The target is an anti-sigma-B factor antagonist from Desulfovibrionaceae, and its sequence is: MSATVRPETNLVASQADAFKSHLKEALSESPGELTVDLSGVTAVDSVGLGVLIAAHNTLAKQGGALRLENVPGDILKLLRAMRLDRHFHVNA

The site is a mostly helical surface, and the binder facing it is a 116-residue nanobody that starts as: EVQLVESGGGLVQPGRSLTLSCAASGFTLEGEFTGWYRQAPGKQRELVAAIIDDFEFYADSVKGRFTISRDNAKNSIYLQMNSLRPEDTALYYCAAHSFDDSKQYWGQGTQVTVSS

In silico complex, binder last:
């Protein structure tokens, strides 16, 4: 089973509650893969990154994977600098 | 000036433990993405473990053996490395990412060698 979440706002502290709620709902289905479509996102701060890591950790505990799709260039550069791009199954 | 200073590396036998420490100055680790990376000879630098707020990340190769922690009062992070294996031999780097200036800061590295 796979699921997809497409945030309509940036993944930043002021918008984090809505994003967390959408992820929690999608993860409750215990998907084998969760895709986060970042086509509508231009910025990620420390809170947004933490939420993505939490989703990754939840999926990993149940043998699943986090996938990021349509990742903007600035966010891709951030993930590569952190070396997280190899763990989150990132597509631009 | 931002400085990250690692310590605790050394030569140990397989199956033993080490604790790495990283102290930061000129930069507050709390709230930022901070962690440990390693680079073995001839390999690319890889993420080993990281911490941001209450969330921890571990590479699959170290899960269950390594534990990252942060002490905000000492502005430091630690890596407890248990059940060490020869393939854990590498130069271990402390790193922190500043979201304010979009820069990754690196320490000088501390060598861990696991050998009989």
């Amino acid at each position: 089973m796979s699921a997809t979440v497409r945030p309509e706002t940036n993944l930043v502290a002021s918008q984090a509650d809505a994003f967390k709620s959408h992820l929690k709902e999608a993860l409750s289905e215990s998907p084998g893969e969760l895709t986060v479509d970042l086509s509508g996102v231009t910025a990620v701060d420390s809170v947004g990154l933490g939420v993505l890591i939490a989703a990754h950790n939840t999926l990993a505990k149940q043998g699943g994977a986090l996938r990021l799709e349509n990742v903007p260039g600035d966010i891709l550069k951030l993930l590569r600098a952190m070396r997280l791009d190899r763990h989150f199954h990132v597509n631009a | 000036e931002v400085q990250l200073v690692e310590s605790g590396g050394g030569l140990v036998q397989p199956g033993r433990s080490l604790t790495l420490s990283c102290a930061a100055s000129g930069f507050t680790l709390e709230g930022e993405f901070t962690g440990w990376y390693r680079q073995a000879p001839g390999k690319q630098r890889e993420l080993v473990a990281a911490i941001i707020d209450d969330f921890e990340f571990y590479a699959d190769s170290v899960k269950g053996r390594f534990t990252i922690s942060r002490d905000n009062a000492k502005n430091s992070i630690y890596l407890q490395m248990n059940s060490l294996r020869p393939e854990d031999t590498a130069l271990y780097y402390c790193a922190a990412h500043s979201f304010d200036d979009s820069k990754q800061y690196w320490g000088q590295g501390t060598q861990v060698t696991v050998s009989s």

On the target, one stretch of the site runs from V44 to A60 and includes the hydrophobic L49 and I53. Another runs from L78 to H87 and includes M82 and L84. Numbering is sequential along each chain, with no antibody scheme applied.

All structures and binding outcomes here are computed predictions, not measurements. Each candidate makes one or more mutations in the best nanobody so far, which we call the reference.

Does Q104->M cost us anything in binding? This CDR3 glutamine only grazes the target's A81 and M82. No, predicted binding improves, and the candidate becomes the reference. Methionine brushes the same residues just as lightly, while the binder's Q44 loses a hydrogen bond to the target's R86. A nonpolar side chain may suit these nonpolar neighbours better, but the contacts do not explain the gain.

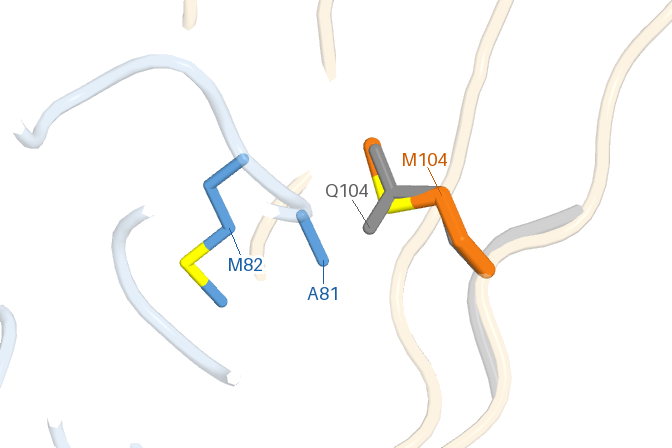
Q104->M beside the target's A81 and M82, with the old side chain in gray, the new one in orange and target residues in blue. These views use one predicted model apiece and draw its polar contacts as dashes; some don't hold up in repeat predictions, and the text doesn't count them.

In CDR2, F57 rests against the target's H56, L84 and H87. Does F57->Y undermine what the reference does well? Yes, predicted binding falls sharply. Tyrosine keeps both histidine contacts and hydrogen-bonds to H87, and the binder's Q44 regains its bond. However, the ring leaves L84, and the binder's F33 loses the target's I53. The added polar bonds probably cannot repay the lost hydrophobic packing.

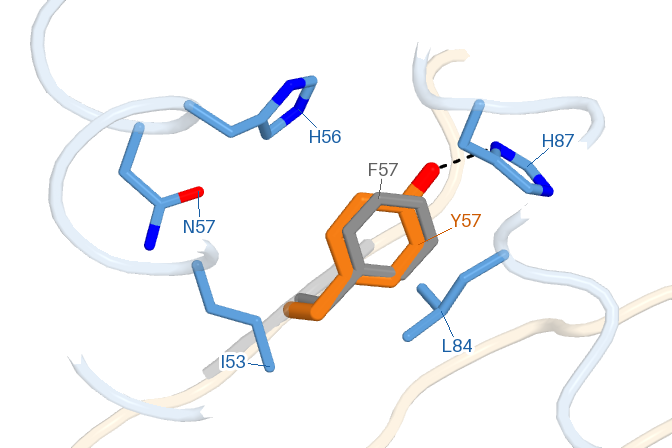
F57->Y among the target's I53, H56, N57, L84 and H87.

The binder's F33, in CDR1, bridges both stretches of the site by touching the target's L49, I53, M82 and L84. Is the F33->L candidate a stronger binder than the reference? No, it is predicted to be far weaker. It has no reliable placement on the target, so there are no new contacts to inspect. Being hydrophobic is apparently not enough here.

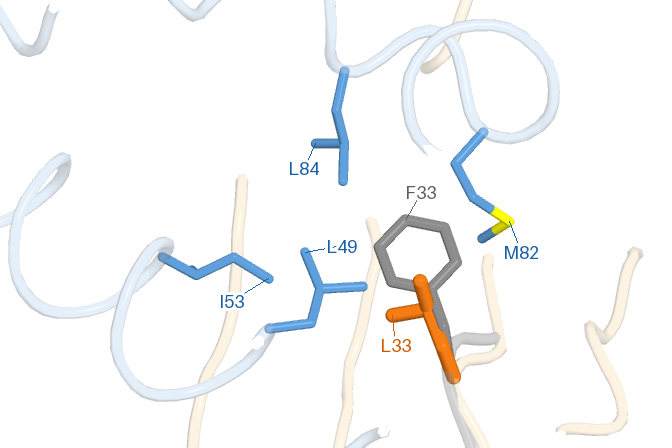
F33->L with the target's L49, I53, M82 and L84.

Does F33->I, which puts a beta-branched side chain on that same hydrophobic patch, cost us binding? Yes, the predicted loss is large. Isoleucine reaches only the target's L49 and M82. The binder's H97 and F99 both lose M82, although its M104 settles against the target's A81. The flat ring may help seat the neighbouring CDR3 as well as making its own contacts.

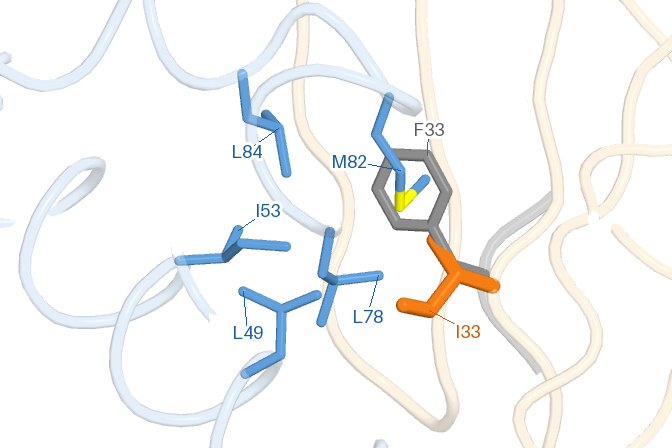
F33->I with the target's L49, I53, L78, M82 and L84.

Does combining F33->S, E56->A and F57->Y undermine the reference? The two rings share the target's L84 among their contacts, and E56 in CDR2 hydrogen-bonds through its backbone to the target's N57. Yes, the prediction is much worse, and no dependable bound arrangement emerges. F57->Y is damaging alone, but we cannot separate the share of each mutation here.

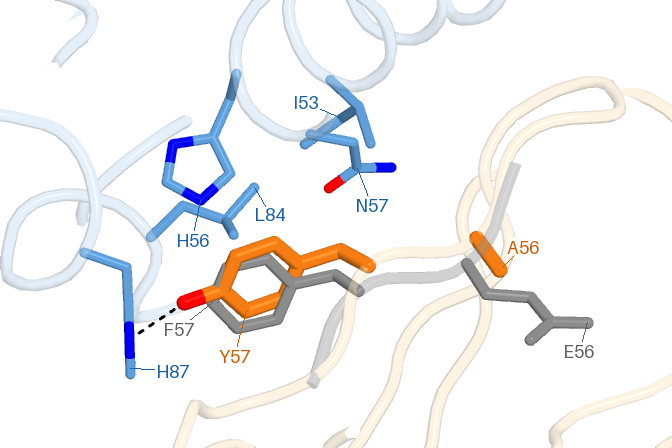
F57->Y and E56->A near the target's H56, N57, L84 and H87.

Does F33->M make a stronger binder, with a flexible chain replacing the ring against the target's L49, I53, M82 and L84? No, modelled binding is far weaker. Methionine keeps all of those contacts except I53, and the binder's M104 gains the target's A81. So modest a change hardly explains the drop, though methionine may fill the space less snugly than a rigid ring.

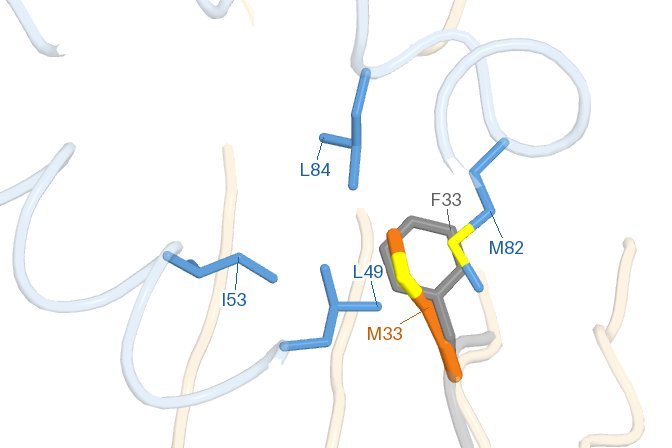
F33->M facing the target's L49, I53, M82 and L84.

Over in CDR3, F99 lies across the target's D45, S46, L49, L78 and M82. Is there a cost to F99->V? Yes, predicted binding is lost. Valine makes no lasting contact with the target, probably because it is too short to reach. Elsewhere, the binder's F33 loses the target's I53, while its M104 gains the target's A81.

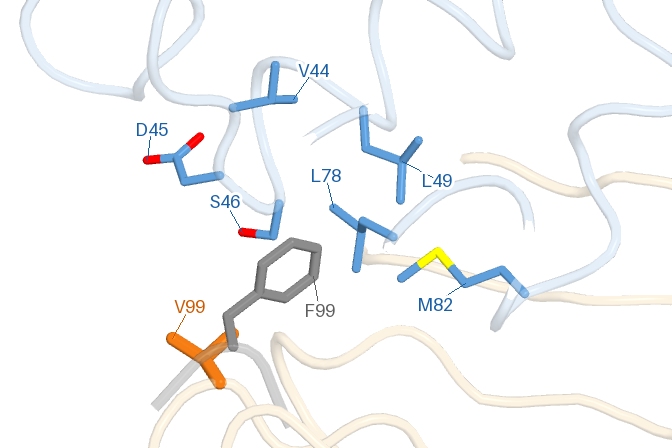
F99->V with the target's D45, S46, L49, L78 and M82.

Does F33->T undermine the reference, trading the ring that spans the target's hydrophobic patch for a small polar side chain? No, it keeps pace in the prediction, though it is not carried forward. Threonine touches only the target's M82, which the binder's H97 and F99 let go. Meanwhile, the binder's I52 leaves the target's S46 and picks up I53 and M82, and the binder's D53 reaches the target's V47. CDR2 seems to compensate for the missing ring, a shift not seen with isoleucine or methionine.

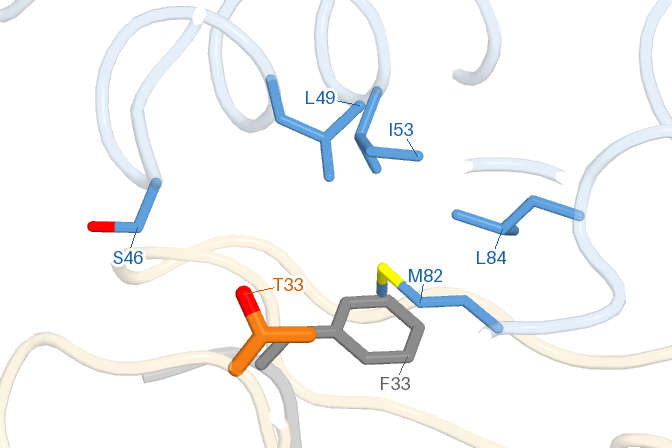
F33->T with the target's S46, L49, I53, M82 and L84.

Is the F99->P candidate stronger, with proline replacing the ring that reaches from the target's D45 across to M82? No, it is predicted to be weaker. Like valine, proline has no persistent contact, and the binder's M104 again gains the target's A81. Proline also constrains the backbone, but the shared result points to the missing bulk and reach.

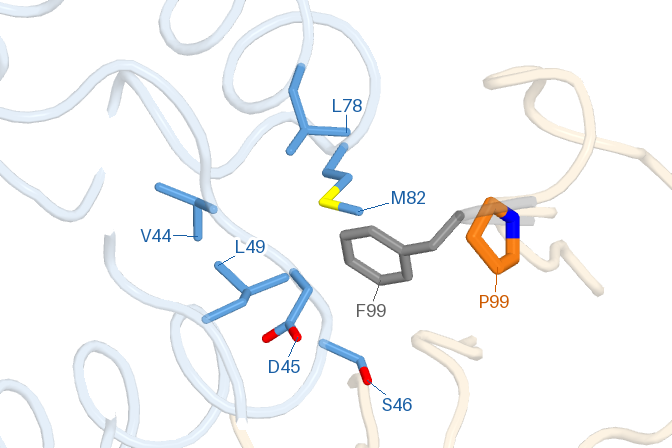
F99->P with the target's D45, S46, L49, L78 and M82.

The binder's M104 only skims the target's A81 and M82. Does M104->V cost us anything? Yes, a great deal of predicted binding. Valine brushes A81 alone, and the binder's H97 moves from the target's L78 to A81. Glutamine and methionine are both longer and unbranched near the backbone, so valine's shape may disturb how CDR3 sits.

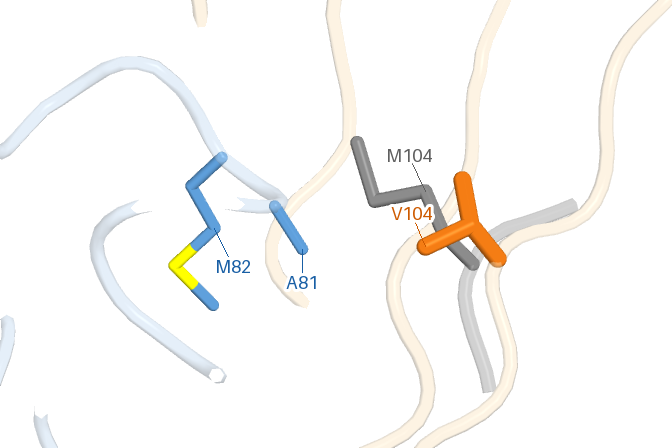
M104->V beside the target's A81 and M82.

Do F33->I, I52->W and F55->Q together undermine the reference? F33 covers the hydrophobic patch, while in CDR2, I52 touches the target's S46 and L49, and F55 lies on the target's G50 and A54. Yes, the computed result is far worse, with no trustworthy placement of the nanobody. F33->I is harmful by itself, so we learn little about the other mutations.

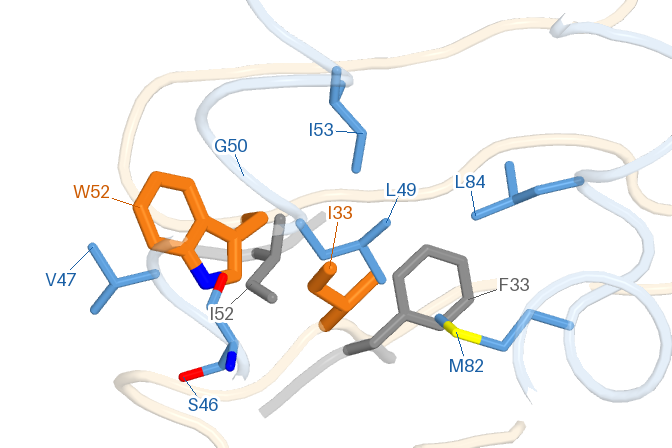
I52->W and F33->I near the target's S46, L49, I53, M82 and L84.

Is the F55->V candidate a stronger binder, with a smaller side chain over the target's G50 and A54? Yes, it is predicted to be stronger, and it becomes the reference, carrying M104 along. Valine keeps A54 and exchanges G50 for the target's I53. A compact hydrophobic group may fit against this helix more comfortably than a ring does.

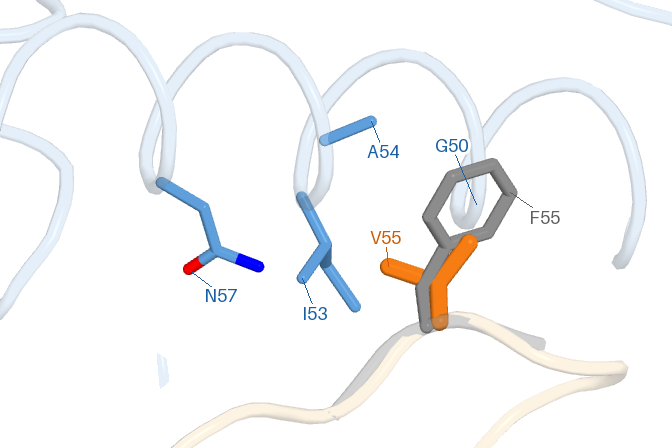
F55->V against the target's G50, I53, A54 and N57.

Does F33->N cost us binding, with an amide replacing the ring beside the target's L49, I53, M82 and L84? Yes, the modelled loss is large. Asparagine hydrogen-bonds to the target's S46 but keeps only M82 from the old patch, and the binder's F99 loses its own contact with M82. The new bond probably cannot replace the packing, and CDR2 does not compensate as it seems to with threonine.

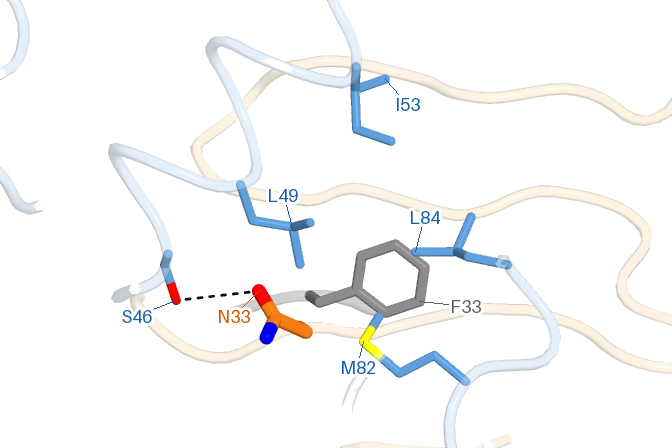
F33->N with the target's S46, L49, I53, M82 and L84.

With V55 now in the binder, F57 still sits against the target's H56, L84 and H87. Does F57->Y undermine this reference? Yes, predicted binding again drops steeply. Tyrosine once more hydrogen-bonds to H87 and gives up L84, this time with no contact changes elsewhere. That strengthens the inference that accommodating the hydroxyl draws the ring off a valuable hydrophobic contact.

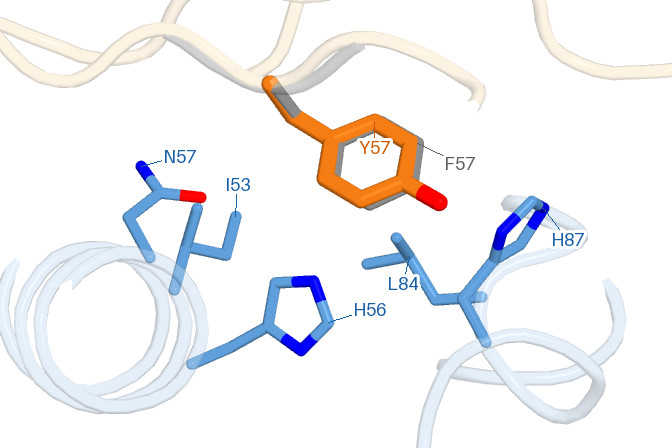
F57->Y with the target's I53, H56, N57, L84 and H87.

Do E30->R, I52->V and H97->Y together make a stronger binder? E30 in CDR1 has no stable contact, I52 touches the target's S46 and L49, and H97 in CDR3 touches the target's L78 and M82. Yes, predicted binding is stronger, and all three mutations enter the reference.

R30 still makes no lasting contact, and V52 and Y97 keep their predecessors' partners. The binder's D53 and V55 gain the target's V47 and G50 respectively, while its F33 loses the target's I53. Valine may let CDR2 sit closer, and tyrosine may cover its hydrophobic partners better, but no single mutation can take the credit.

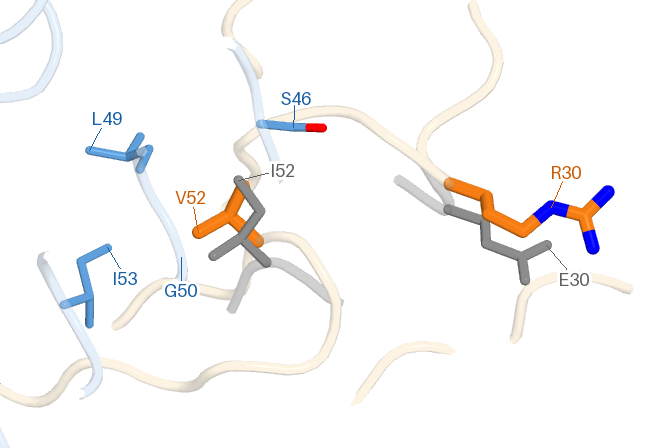
I52->V and E30->R with the target's S46, L49, G50 and I53.

The binder's D53, in CDR2, now leans on the target's V47. Does D53->Y cost us anything? No, predicted binding holds about level, and the reference stays as it is. Tyrosine touches the target's S46 as well as V47. The binder's F33 and F99 gain the target's I53 and V44 respectively, but its V52 loses the target's L49. These changes may roughly cancel.

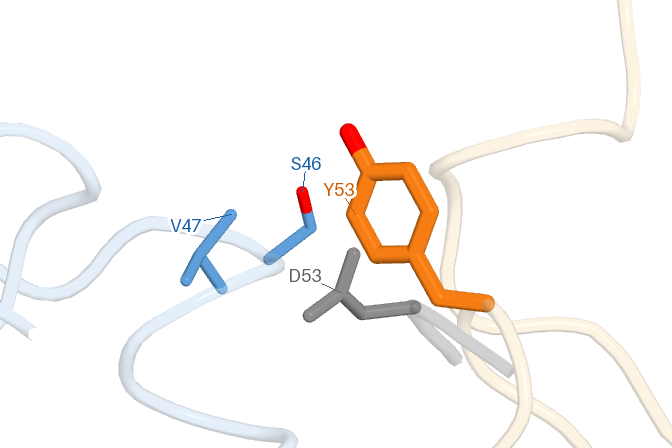
D53->Y beside the target's S46 and V47.

The best design overall carries E30->R, I52->V, F55->V, H97->Y and Q104->M. It is predicted to bind far better than the starting nanobody, with a confidently modelled interface, and its sequence is: EVQLVESGGGLVQPGRSLTLSCAASGFTLRGEFTGWYRQAPGKQRELVAAIVDDVEFYADSVKGRFTISRDNAKNSIYLQMNSLRPEDTALYYCAAYSFDDSKMYWGQGTQVTVSS

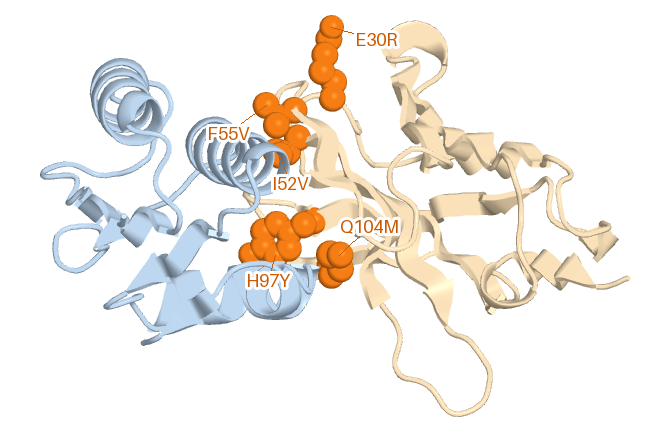
The final complex, with the target in pale blue, the binder in pale orange and side chains that differ from the start as orange spheres.

So what does this target want? The predictions favor aromatic rings over its hydrophobic surface. In the final design, the binder's F33 covers the target's L49, M82 and L84, its F57 meets the target's I53, H56, L84 and H87, and its F99 spans the target's D45, S46, L78 and M82. The framework contributes too, with Y37 hydrogen-bonding to the backbone of the target's M82 and L47 resting on the target's L84. The binder's G31 and E56 add backbone hydrogen bonds to the target's S46 and N57, though none of these supporting residues is tested alone.

Around that core, the predictions favor a compact valine at binder position 55 and a long, flexible methionine at 104. They favor the binder's R30, V52 and Y97 as a group, and accept either aspartate or tyrosine at its position 53.

The binder mutations to avoid are tyrosine at 57, valine or proline at 99, and valine at 104. Position 33 is best left as phenylalanine, since only threonine keeps pace, apparently with help from CDR2. At both 33 and 57, a new hydrogen bond that comes at the expense of hydrophobic packing is predicted to be a poor trade.